# Designing a minibinder against a DUF3277 domain-containing protein from Bdellovibrio

The target is a DUF3277 domain-containing protein from Bdellovibrio sp.; the sequence used may be a single domain of it. DUF stands for "domain of unknown function".

Target sequence: MKLFLATAALLLTAIAHATPKLGDYSEFQFTMSQAGQSMVGSYILAIVSDANDGTVGLSTTIHFDGQADQYQETKTEKTALLNDQTINDVLTNCAAYGGVIEQVAVPAGILNSCKMPTQDETGKIVGSMWTSTVPFGIAKQVQTSPEGVTYTLELKKYIVGQ

The site is broad and mostly built from strands. Its greasy parts include Phe30, Met32, Met39, Ile62, Phe64 and Met129, with Val90 and Tyr97 on nearby helices. Polar groups such as Gln70, Gln119 and Gln141 are scattered among them, and Asp89, Glu121 and Glu147 add negative charge.

The binder is a 78-residue minibinder. A long helix 1 and a shorter helix 2, joined by a loop, supply most of its contacts, and an acidic tail follows.

Starting binder sequence: MKKKRSSSLLRALRRIFRFLQKPLAALLIRIFGKGDFDKFNKDMFKDFIKSLKKNYGFDDDDDPPFDDDDDFPFDKKQ

This is the structural model for those sequences.
């Protein structure tokens, strides 16, 4: 009896976020800390243009109180960004990627995530990233430099593009 | 059977993760490369900036500086 209902429900596909997509926007609370001192600011990723040639305009903004905002816009290959298929694969096969499925609490809400280690250029683990079904695929990231500077991104607000 | 496909996907994912960090690193280098912060040890920040440049491939000698003082496109986007 229940198998028939479960089988019918498996045919429903969730509408995934179609990232990377024009209008995608993720805003993070950004914290840097070192030796008991910290700075809190914001980091914003947004797709602001699509040339329809496999590239997008990726804008990035960082804000700290008492500092001028820094802004950068770069032409970015869509294949250099997480897409819906990769995000779904990471969430479905999290353990195979060396991660752990967990709910992560960030200002934007409680998100299902795959928490994965991140590596520097030598392959040394330097932190963690929590992948979720949000624009750019990032719910949270924590990383510590060799100098003991810890920086943390926590998703605060996001907008799914059209 | 051998895990070659799994290795390739993991390397691709790691490459994407590193790429997503590159814009953040570039902005941090710009902000902290000015060397004017009250809350952090200045010598540690010099080493931190050097580490960011090395880890993400930003060379001092290869890039024209952003700080062209006579070329200052300060505007609000229309």

Every structure and binding outcome here is computed; nothing has been measured at the bench. "The parent" means the best design so far, and each trial starts from it.

## 1. N55I

The mutation swaps a polar side chain on helix 2 for a greasy one. In the parent, binder Asn55 hydrogen-bonds to the backbone of target Glu121.

N55I vs. the parent: predicted weaker, so the parent stays. Ile55 rests against target Asp120, Val126 and Gln143 instead. Isoleucine's side chain cannot hydrogen-bond, and losing that polar link probably costs more than the new contacts return.

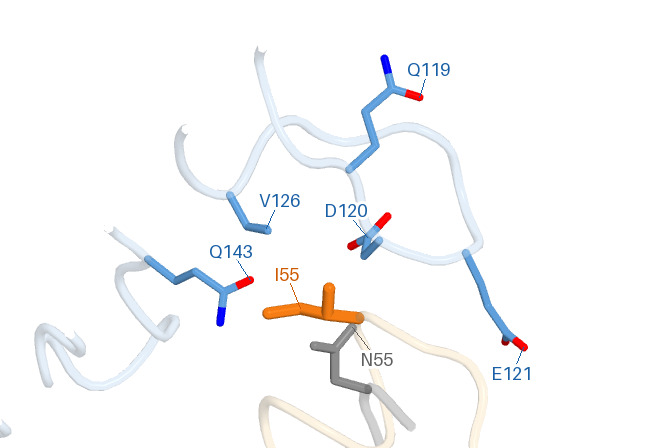
Close-up of N55I, with the old side chain in gray, the new one in orange and target residues, including Asp120, Glu121, Val126 and Gln143, in blue; the old binder is laid onto the new pose. In every panel, a dashed line is a polar contact in that particular model; the description keeps to bonds found in a majority of the models.

## 2. R30N

This mutation sits on helix 1, where binder Arg30 lies along target Gln70 and hydrogen-bonds to the backbone of Tyr71.

Carrying R30N, the binder is predicted to be impaired in binding relative to the parent, which is kept. Asn30 still hydrogen-bonds to Gln70 but no longer reaches Tyr71. The likely reason is size: asparagine is much shorter than arginine.

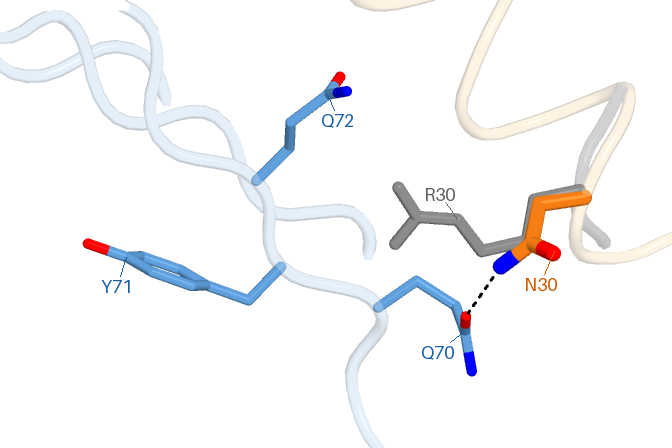
Close-up of R30N with target residues Gln70, Tyr71 and Gln72.

## 3. F40W

Binder Phe40, in the loop between the helices, nestles among target Met32, Ser33, Gln34 and Met39. The mutation exchanges one aromatic ring for a larger one.

F40W leaves the binder an equally good one, by prediction, and the parent is unchanged. Trp40 touches Gln34 and Gln37, giving up both methionines. Small gains nearby, such as Ile31 reaching Gln67, may offset that loss.

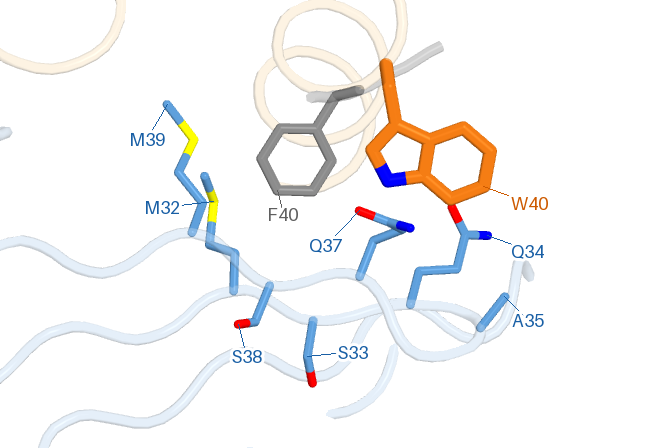
Close-up of F40W with target residues including Met32, Gln34, Gln37 and Met39.

## 4. F17V, F19W, L27D and L28S

Four mutations on helix 1 arrive together. Binder Phe17 contacts target Leu82, Met116 and Met129, while Phe19 contacts Thr76, Ala80 and Leu81. Further along, Leu27 covers Thr60, Thr61, Ile62 and Gln70, and Leu28 covers Phe30 and Ile62.

With F17V, F19W, L27D and L28S, this binder is predicted to grip the target far worse, and the parent stays. The model finds no trustworthy placement for it, so there are no new contacts to read. Putting a charge and a polar group into a greasy stretch is a plausible cause, but the four effects cannot be separated.

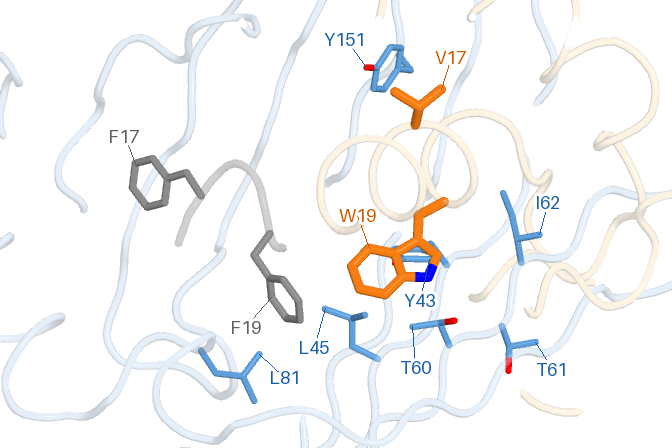
Close-up of F19W and F17V, the variant laid onto the earlier design's pose, with target residues including Tyr43, Thr60, Ile62 and Leu81.

## 5. R14M, L27S, L52A and Y56R

Two mutations fall on each helix. Binder Arg14 hydrogen-bonds to target Gln119, and Leu27 again covers Thr60, Thr61, Ile62 and Gln70. On helix 2, Leu52 and Tyr56 only graze the target, near Tyr151 and Gln143.

Following R14M, L27S, L52A and Y56R, predicted binding is greatly reduced, and the parent is retained. The modelled complex is too uncertain to interpret. Arg14 and Leu27 have the most contact to lose, so they are the likelier culprits, though nothing here isolates either.

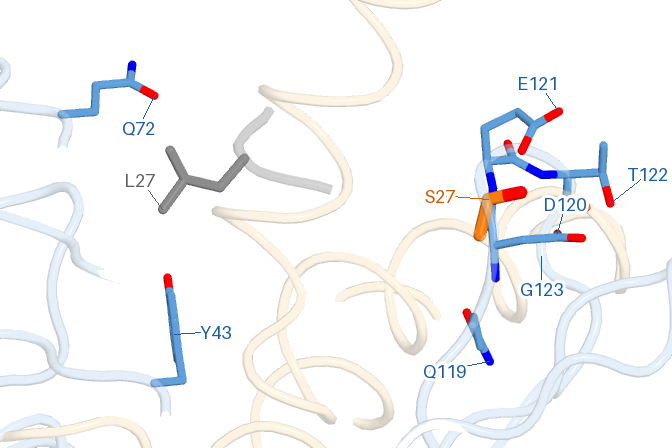
Close-up of L27S, the variant laid onto the earlier design's pose, with target residues including Tyr43, Gln72, Gln119 and Glu121.

## 6. R5L, L9K, I16L and L20Q

These four mutations line helix 1. Binder Arg5 has no lasting contact and Leu9 only brushes target Tyr97. Ile16 sits on Ala80, Leu81 and Leu82, and Leu20 on Leu82 and Ile138.

Against the parent, R5L, L9K, I16L and L20Q together likely win on binding, by prediction, and this design becomes the new parent. Lys9 forms a salt bridge with target Asp89, while Gln20 hydrogen-bonds to the backbones of Leu82 and Phe136. Leu5 meets Ala96 and Tyr97, and Leu16 keeps Ala80 and Leu82. The new polar links may explain the gain, but the share of each mutation is unknown.

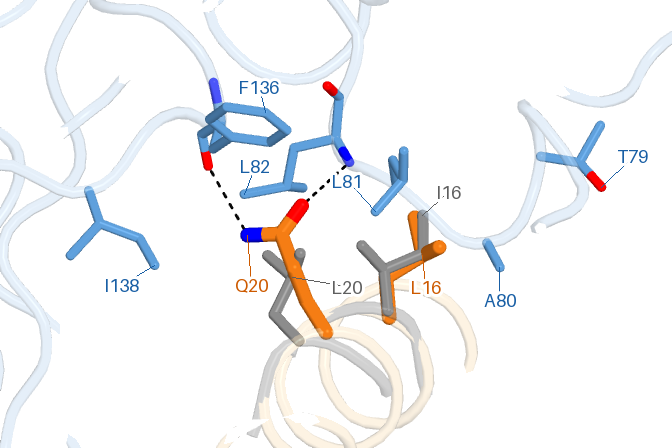
Close-up of L20Q and I16L with target residues including Ala80, Leu81, Leu82 and Phe136.

## 7. Q21E, L28T, F37L and F48A

These mutations are spread over both helices and the loop. Binder Gln21 hydrogen-bonds to target Gln141, and Leu28 sits on Phe30 and Ile62. Phe37 contacts Met39, Phe64 and Gln67, and Phe48 contacts Met32, Ser145, Val149 and Tyr151.

Q21E, L28T, F37L and F48A vs. the parent: predicted far weaker, and not carried forward. No dependable docked arrangement emerges. Three of the four shrink greasy side chains or make them more polar, which probably thins the contact, but the blame cannot be divided.

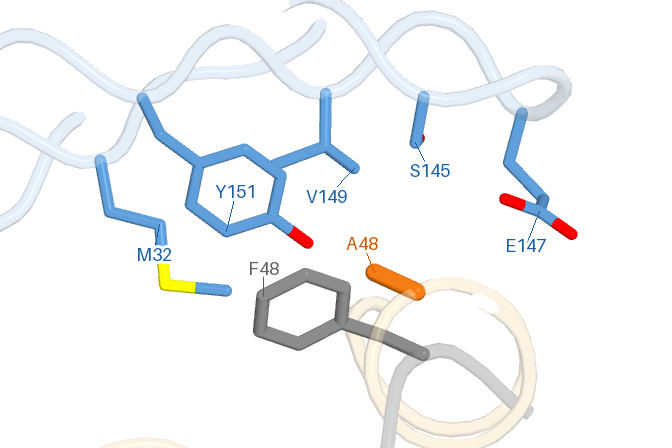
Close-up of F48A with target residues including Met32, Val149 and Tyr151.

## 8. I31A

Binder Ile31, on helix 1, touches target Ile62, Phe64 and Gln70. The mutation trims it to a methyl group.

Carrying I31A, the binder is predicted to be unchanged in binding relative to the parent, which stays in place. Ala31 keeps only Gln70. The greasy contact it gives up seems to matter little, perhaps because larger neighbors cover the same patch.

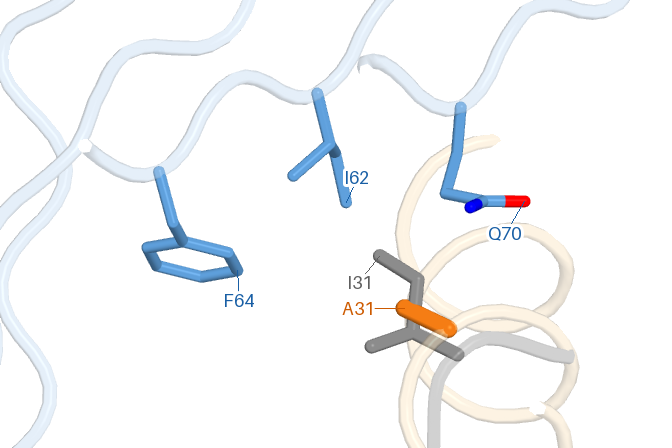
Close-up of I31A with target residues Ile62, Phe64 and Gln70.

## 9. D68N

Binder Asp68 lies in the tail and has no lasting contact with the target. The mutation removes its negative charge.

D68N leaves the binder an equally good one, by prediction, so the parent is kept. Asn68 makes no lasting contact either. A position this far from the target would be expected to have little influence.

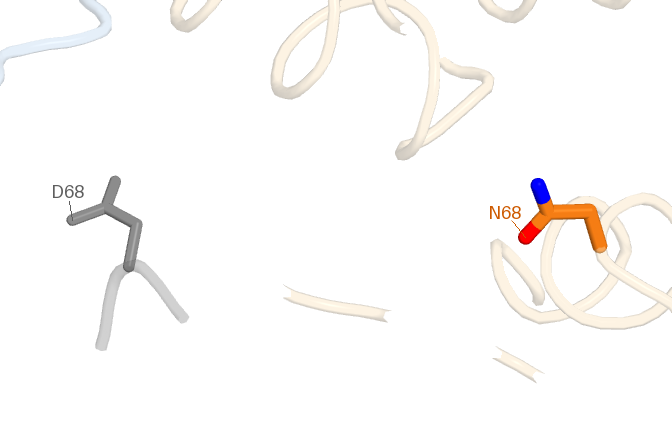
Close-up of D68N, the old binder laid onto the new pose, with no target residue close enough to be drawn.

## 10. Q21R, L28Q, I31R and F37Y

Three of these mutations are on helix 1 and one is in the loop. Binder Gln21 bonds to target Gln141, Leu28 covers Phe30 and Ile62, Ile31 touches Ile62, Phe64 and Gln70, and Phe37 meets Met39, Phe64 and Gln67.

With Q21R, L28Q, I31R and F37Y, this binder is predicted to grip the target far worse, and the parent stands. The model cannot place it reliably. Two new charges and a polar side chain near a greasy surface are a reasonable suspicion, with no single mutation singled out.

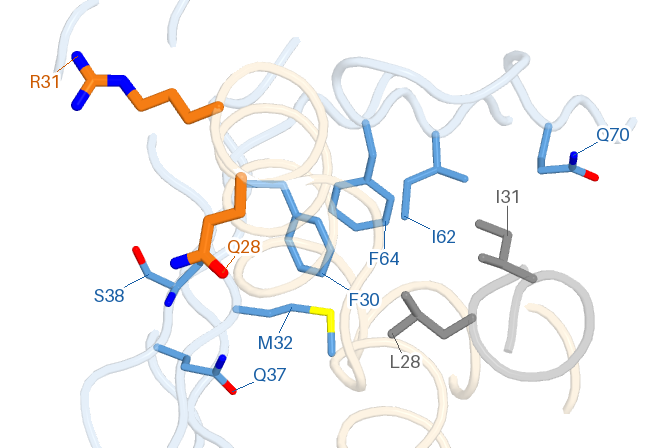
Close-up of I31R and L28Q, the variant laid onto the earlier design's pose, with target residues including Phe30, Met32, Ile62 and Phe64.

## 11. I31V

Binder Ile31 is changed alone once more, this time to a slightly smaller greasy residue. Its contacts are still target Ile62, Phe64 and Gln70.

Following I31V, predicted binding to the target is unaltered, and the parent remains. Val31 holds on to Phe64 and Gln70 and lets go of Ile62. Valine is so similar to isoleucine that a small effect is unsurprising.

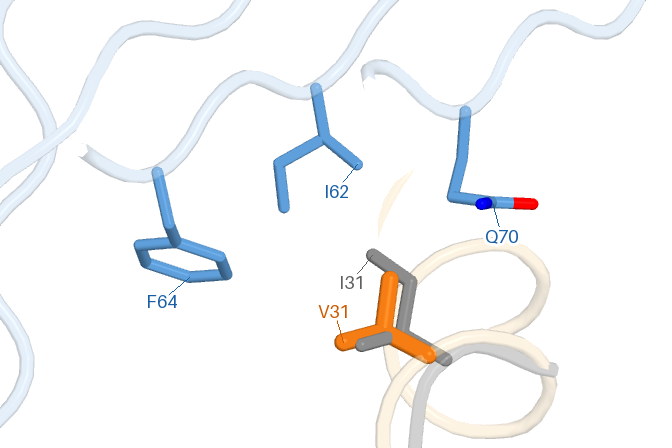
Close-up of I31V with target residues Ile62, Phe64 and Gln70.

## 12. L5K and A26R

Both mutations add positive charge to helix 1. Binder Leu5 leans on target Ala96 and Tyr97, while Ala26 comes only marginally near Gln72.

Against the parent, L5K with A26R likely ties on binding, by prediction, and the parent is unchanged. Lys5 has no lasting contact, and Arg26 stays marginal. The Leu5 contact therefore looks dispensable, unless Arg26 quietly makes up for it.

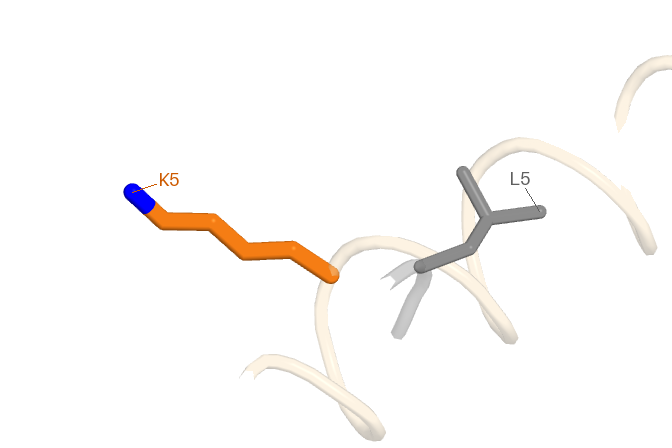
Close-up of L5K, the old binder laid onto the new pose, with no target residue close enough to be drawn.

## 13. F17W and I31A

Both mutations are on helix 1. Binder Phe17 sits on target Leu82, Met116 and Met129, and Ile31 on Ile62, Phe64 and Gln70.

F17W with I31A vs. the parent: predicted stronger, and the pair is carried forward as the new parent. Trp17 keeps all three earlier contacts and adds Thr118, while Ala31 retains Gln70. I31A alone made no difference on this same parent, so the gain probably comes from the larger aromatic ring at 17, or from the pairing.

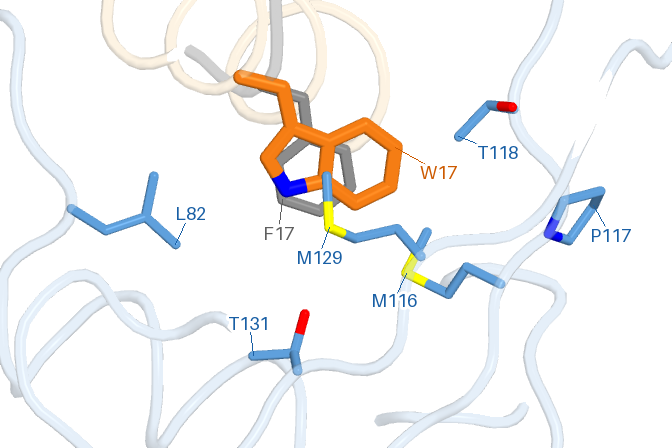
Close-up of F17W with target residues including Leu82, Met116, Thr118 and Met129.

## 14. D36Q

Binder Asp36, in the loop, hydrogen-bonds to target Gln67 through its backbone and also to Gln70. The mutation keeps the position polar but removes the charge.

Carrying D36Q, the binder is predicted to be improved in binding relative to the parent, and it becomes the new parent. Gln36 lies against Gln67 and Gln70, and its side chain hydrogen-bonds to the backbone of Ala68. The longer, neutral side chain probably suits this polar edge better.

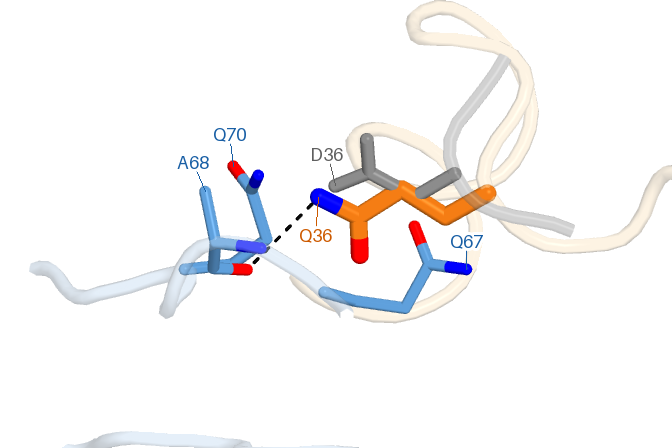
Close-up of D36Q with target residues Gln67, Ala68 and Gln70.

## 15. F40L and F48L

Two phenylalanines become leucines. Binder Phe40 now spans target Met32, Ser33, Gln34, Gln37, Ser38 and Met39, and Phe48 on helix 2 spans Met32, Ser145, Glu147 and Val149.

F40L and F48L together leave the binder a weaker one, by prediction, and the parent stays. Leu40 touches only Met39 and Gln67, and Leu48 only Met32 and Tyr151. Leucine is greasy but smaller than phenylalanine, which fits the narrower contact; which position matters more is unresolved.

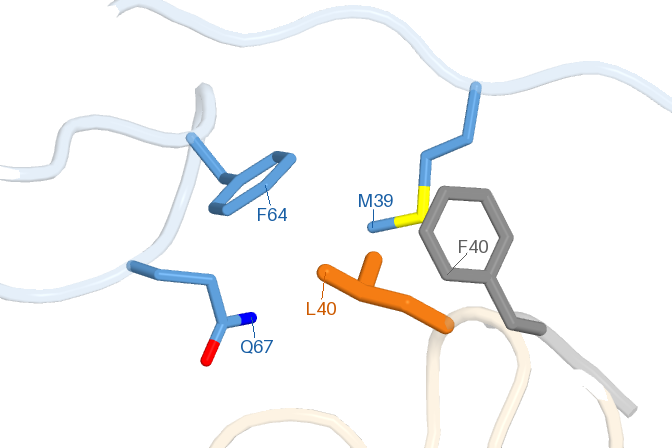
Close-up of F40L, the old binder laid onto the new pose, with target residues Met39, Phe64 and Gln67.

## 16. Q20R, L27P, L28K and K34L

All four mutations are on helix 1. Binder Gln20 bonds to the backbones of target Leu82 and Phe136. Leu27 covers a run from Thr60 to Ile62 and from Gln70 to Gln72, Leu28 covers Phe30, Met32 and Phe64, and Lys34 lies on Gln70.

With Q20R, L27P, L28K and K34L, this binder is predicted to grip the target far worse, so the parent is kept. Its position on the target is left unresolved. Proline tends to disrupt helices, and lysine brings charge to a greasy spot; either could contribute, and the trial does not say which.

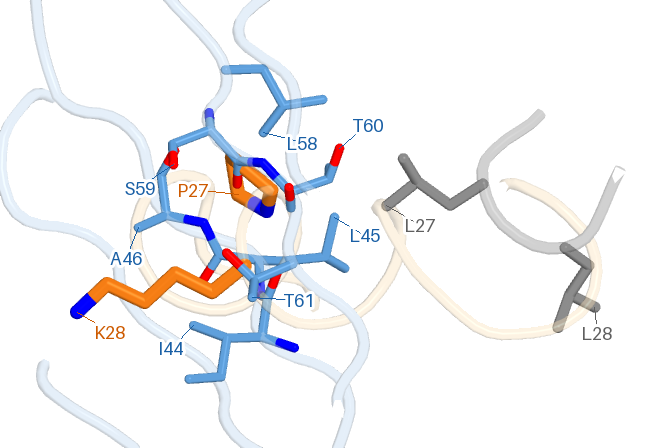
Close-up of L27P and L28K, the variant laid onto the earlier design's pose, with target residues including Leu45, Leu58, Thr60 and Thr61.

## 17. Q21F, F37L, F45I and F48V

One position gains an aromatic ring and three lose one. Binder Gln21 now only skims target Ile138, Gln141 and Leu153. Phe37 meets Met32, Met39 and Phe64, Phe45 meets Met32 and Val149, and Phe48 meets Met32, Ser145, Glu147 and Val149.

Following Q21F, F37L, F45I and F48V, predicted binding is strongly reduced, and the parent remains. Phe21 does gain Tyr43, Met129, Ile138 and Leu153. However, Ile45 has no lasting contact, Val48 keeps only Glu147, and Leu37 loses Met32. The smaller side chains on helix 2 probably fill the site less well, though the four changes stay entangled.

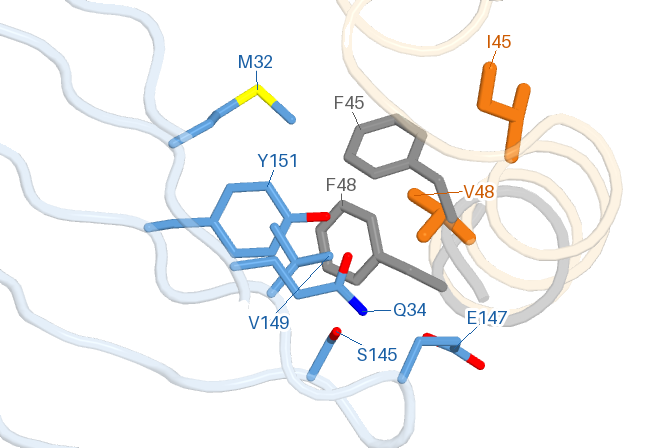
Close-up of F48V and F45I with target residues including Met32, Glu147, Val149 and Tyr151.

## 18. L13Y, Q20E, F40K and D47F

Two mutations are on helix 1, one is in the loop and one is on helix 2. Binder Leu13 contacts target Val90, Tyr97 and Met116, and Gln20 bonds to the backbones of Leu82 and Phe136. Phe40 spans the stretch from Met32 to Met39, and Asp47 scarcely meets Glu147.

Against the parent, L13Y, Q20E, F40K and D47F together likely lose on binding, by prediction, and are not kept. Tyr13 gains Leu82, Met129 and a hydrogen bond to Thr131. Glu20 drops Phe136, Lys40 retains only Gln37, and Phe47 adds nothing of note. Replacing an aromatic ring with a charge at 40 is a likely cost, but not an isolated one.

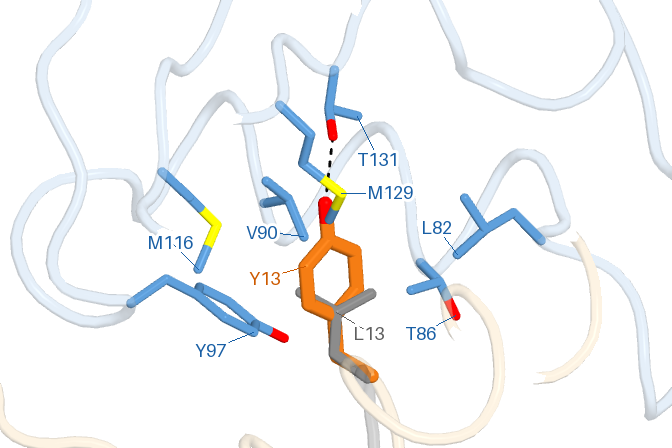
Close-up of L13Y with target residues including Val90, Tyr97, Met116 and Thr131.

## 19. Q21Y and N55I

Binder Gln21 lightly touches target Ile138, Gln141 and Leu153, and Asn55 lightly touches Glu121. Both polar residues are replaced, one by an aromatic and one by a greasy side chain.

Q21Y with N55I vs. the parent: predicted far weaker, so the parent stands. Tyr21 settles more firmly on the same three residues and hydrogen-bonds to Gln141, while Ile55 only grazes Gln143. The contacts do not explain so large a drop. N55I was also unfavorable alone in the starting design, so it may contribute here.

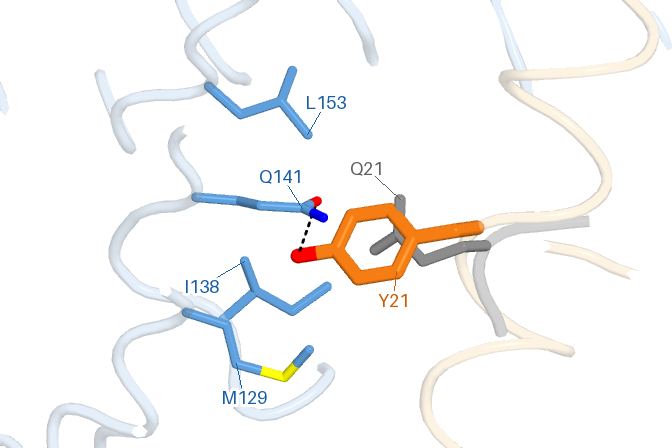
Close-up of Q21Y with target residues Met129, Ile138, Gln141 and Leu153.

## The final design

The best design is the parent from trial 14. It carries R5L, L9K, I16L, F17W, L20Q, I31A and D36Q, and is predicted to bind far better than the starting binder.

Final binder sequence: MKKKLSSSKLRALRRLWRFQQKPLAALLIRAFGKGQFDKFNKDMFKDFIKSLKKNYGFDDDDDPPFDDDDDFPFDKKQ

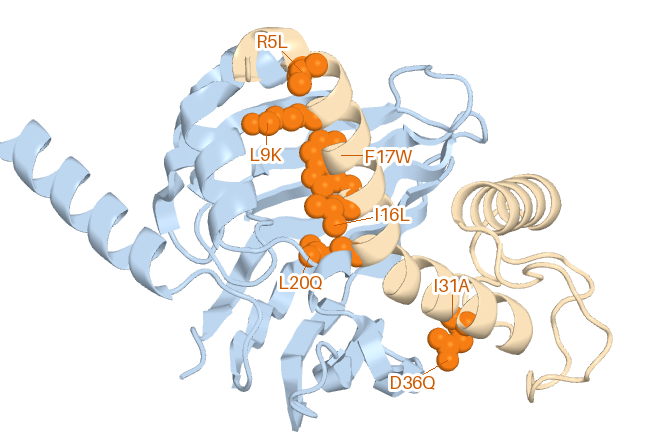
The whole final complex, with the target in pale blue, the binder in pale orange and the side chains that differ from the start as orange spheres.

## What this target wants from a binder

The predictions favor a greasy, well-filled helix 1 with polar groups placed at its edges. Leu27 and Leu28 cover the target's Phe30, Ile62 and Phe64 region. Every polar, charged or proline replacement tried there came in a group that fared far worse, so keeping both leucines is the cautious choice. Position 17 appears to suit a large aromatic, with tryptophan over Leu82, Met116 and Met129. Position 31 is more forgiving: alanine and valine both serve, while arginine appeared only in a failing group.

Around the loop and helix 2, the predictions favor aromatic rings. Phe37, Phe45 and Phe48 face Met32 and its neighbors, and their replacements appeared only in losing groups. At 40, tryptophan matches phenylalanine, whereas leucine and lysine occurred in weaker combinations.

Polar side chains pay where they meet a specific partner. Arg30 reaches the backbone of Tyr71, Gln36 that of Ala68, and Gln20 those of Leu82 and Phe136. Lys9 pairs with Asp89, though its own contribution was never isolated. Asn55 is better left polar than made isoleucine. Gln21 is best left alone for now, since all four replacements sat in losing groups, even those that gained contacts.

Avoid putting charge into the greasy center or trimming several large side chains at once. Positions 5 and 68 seem to offer little leverage.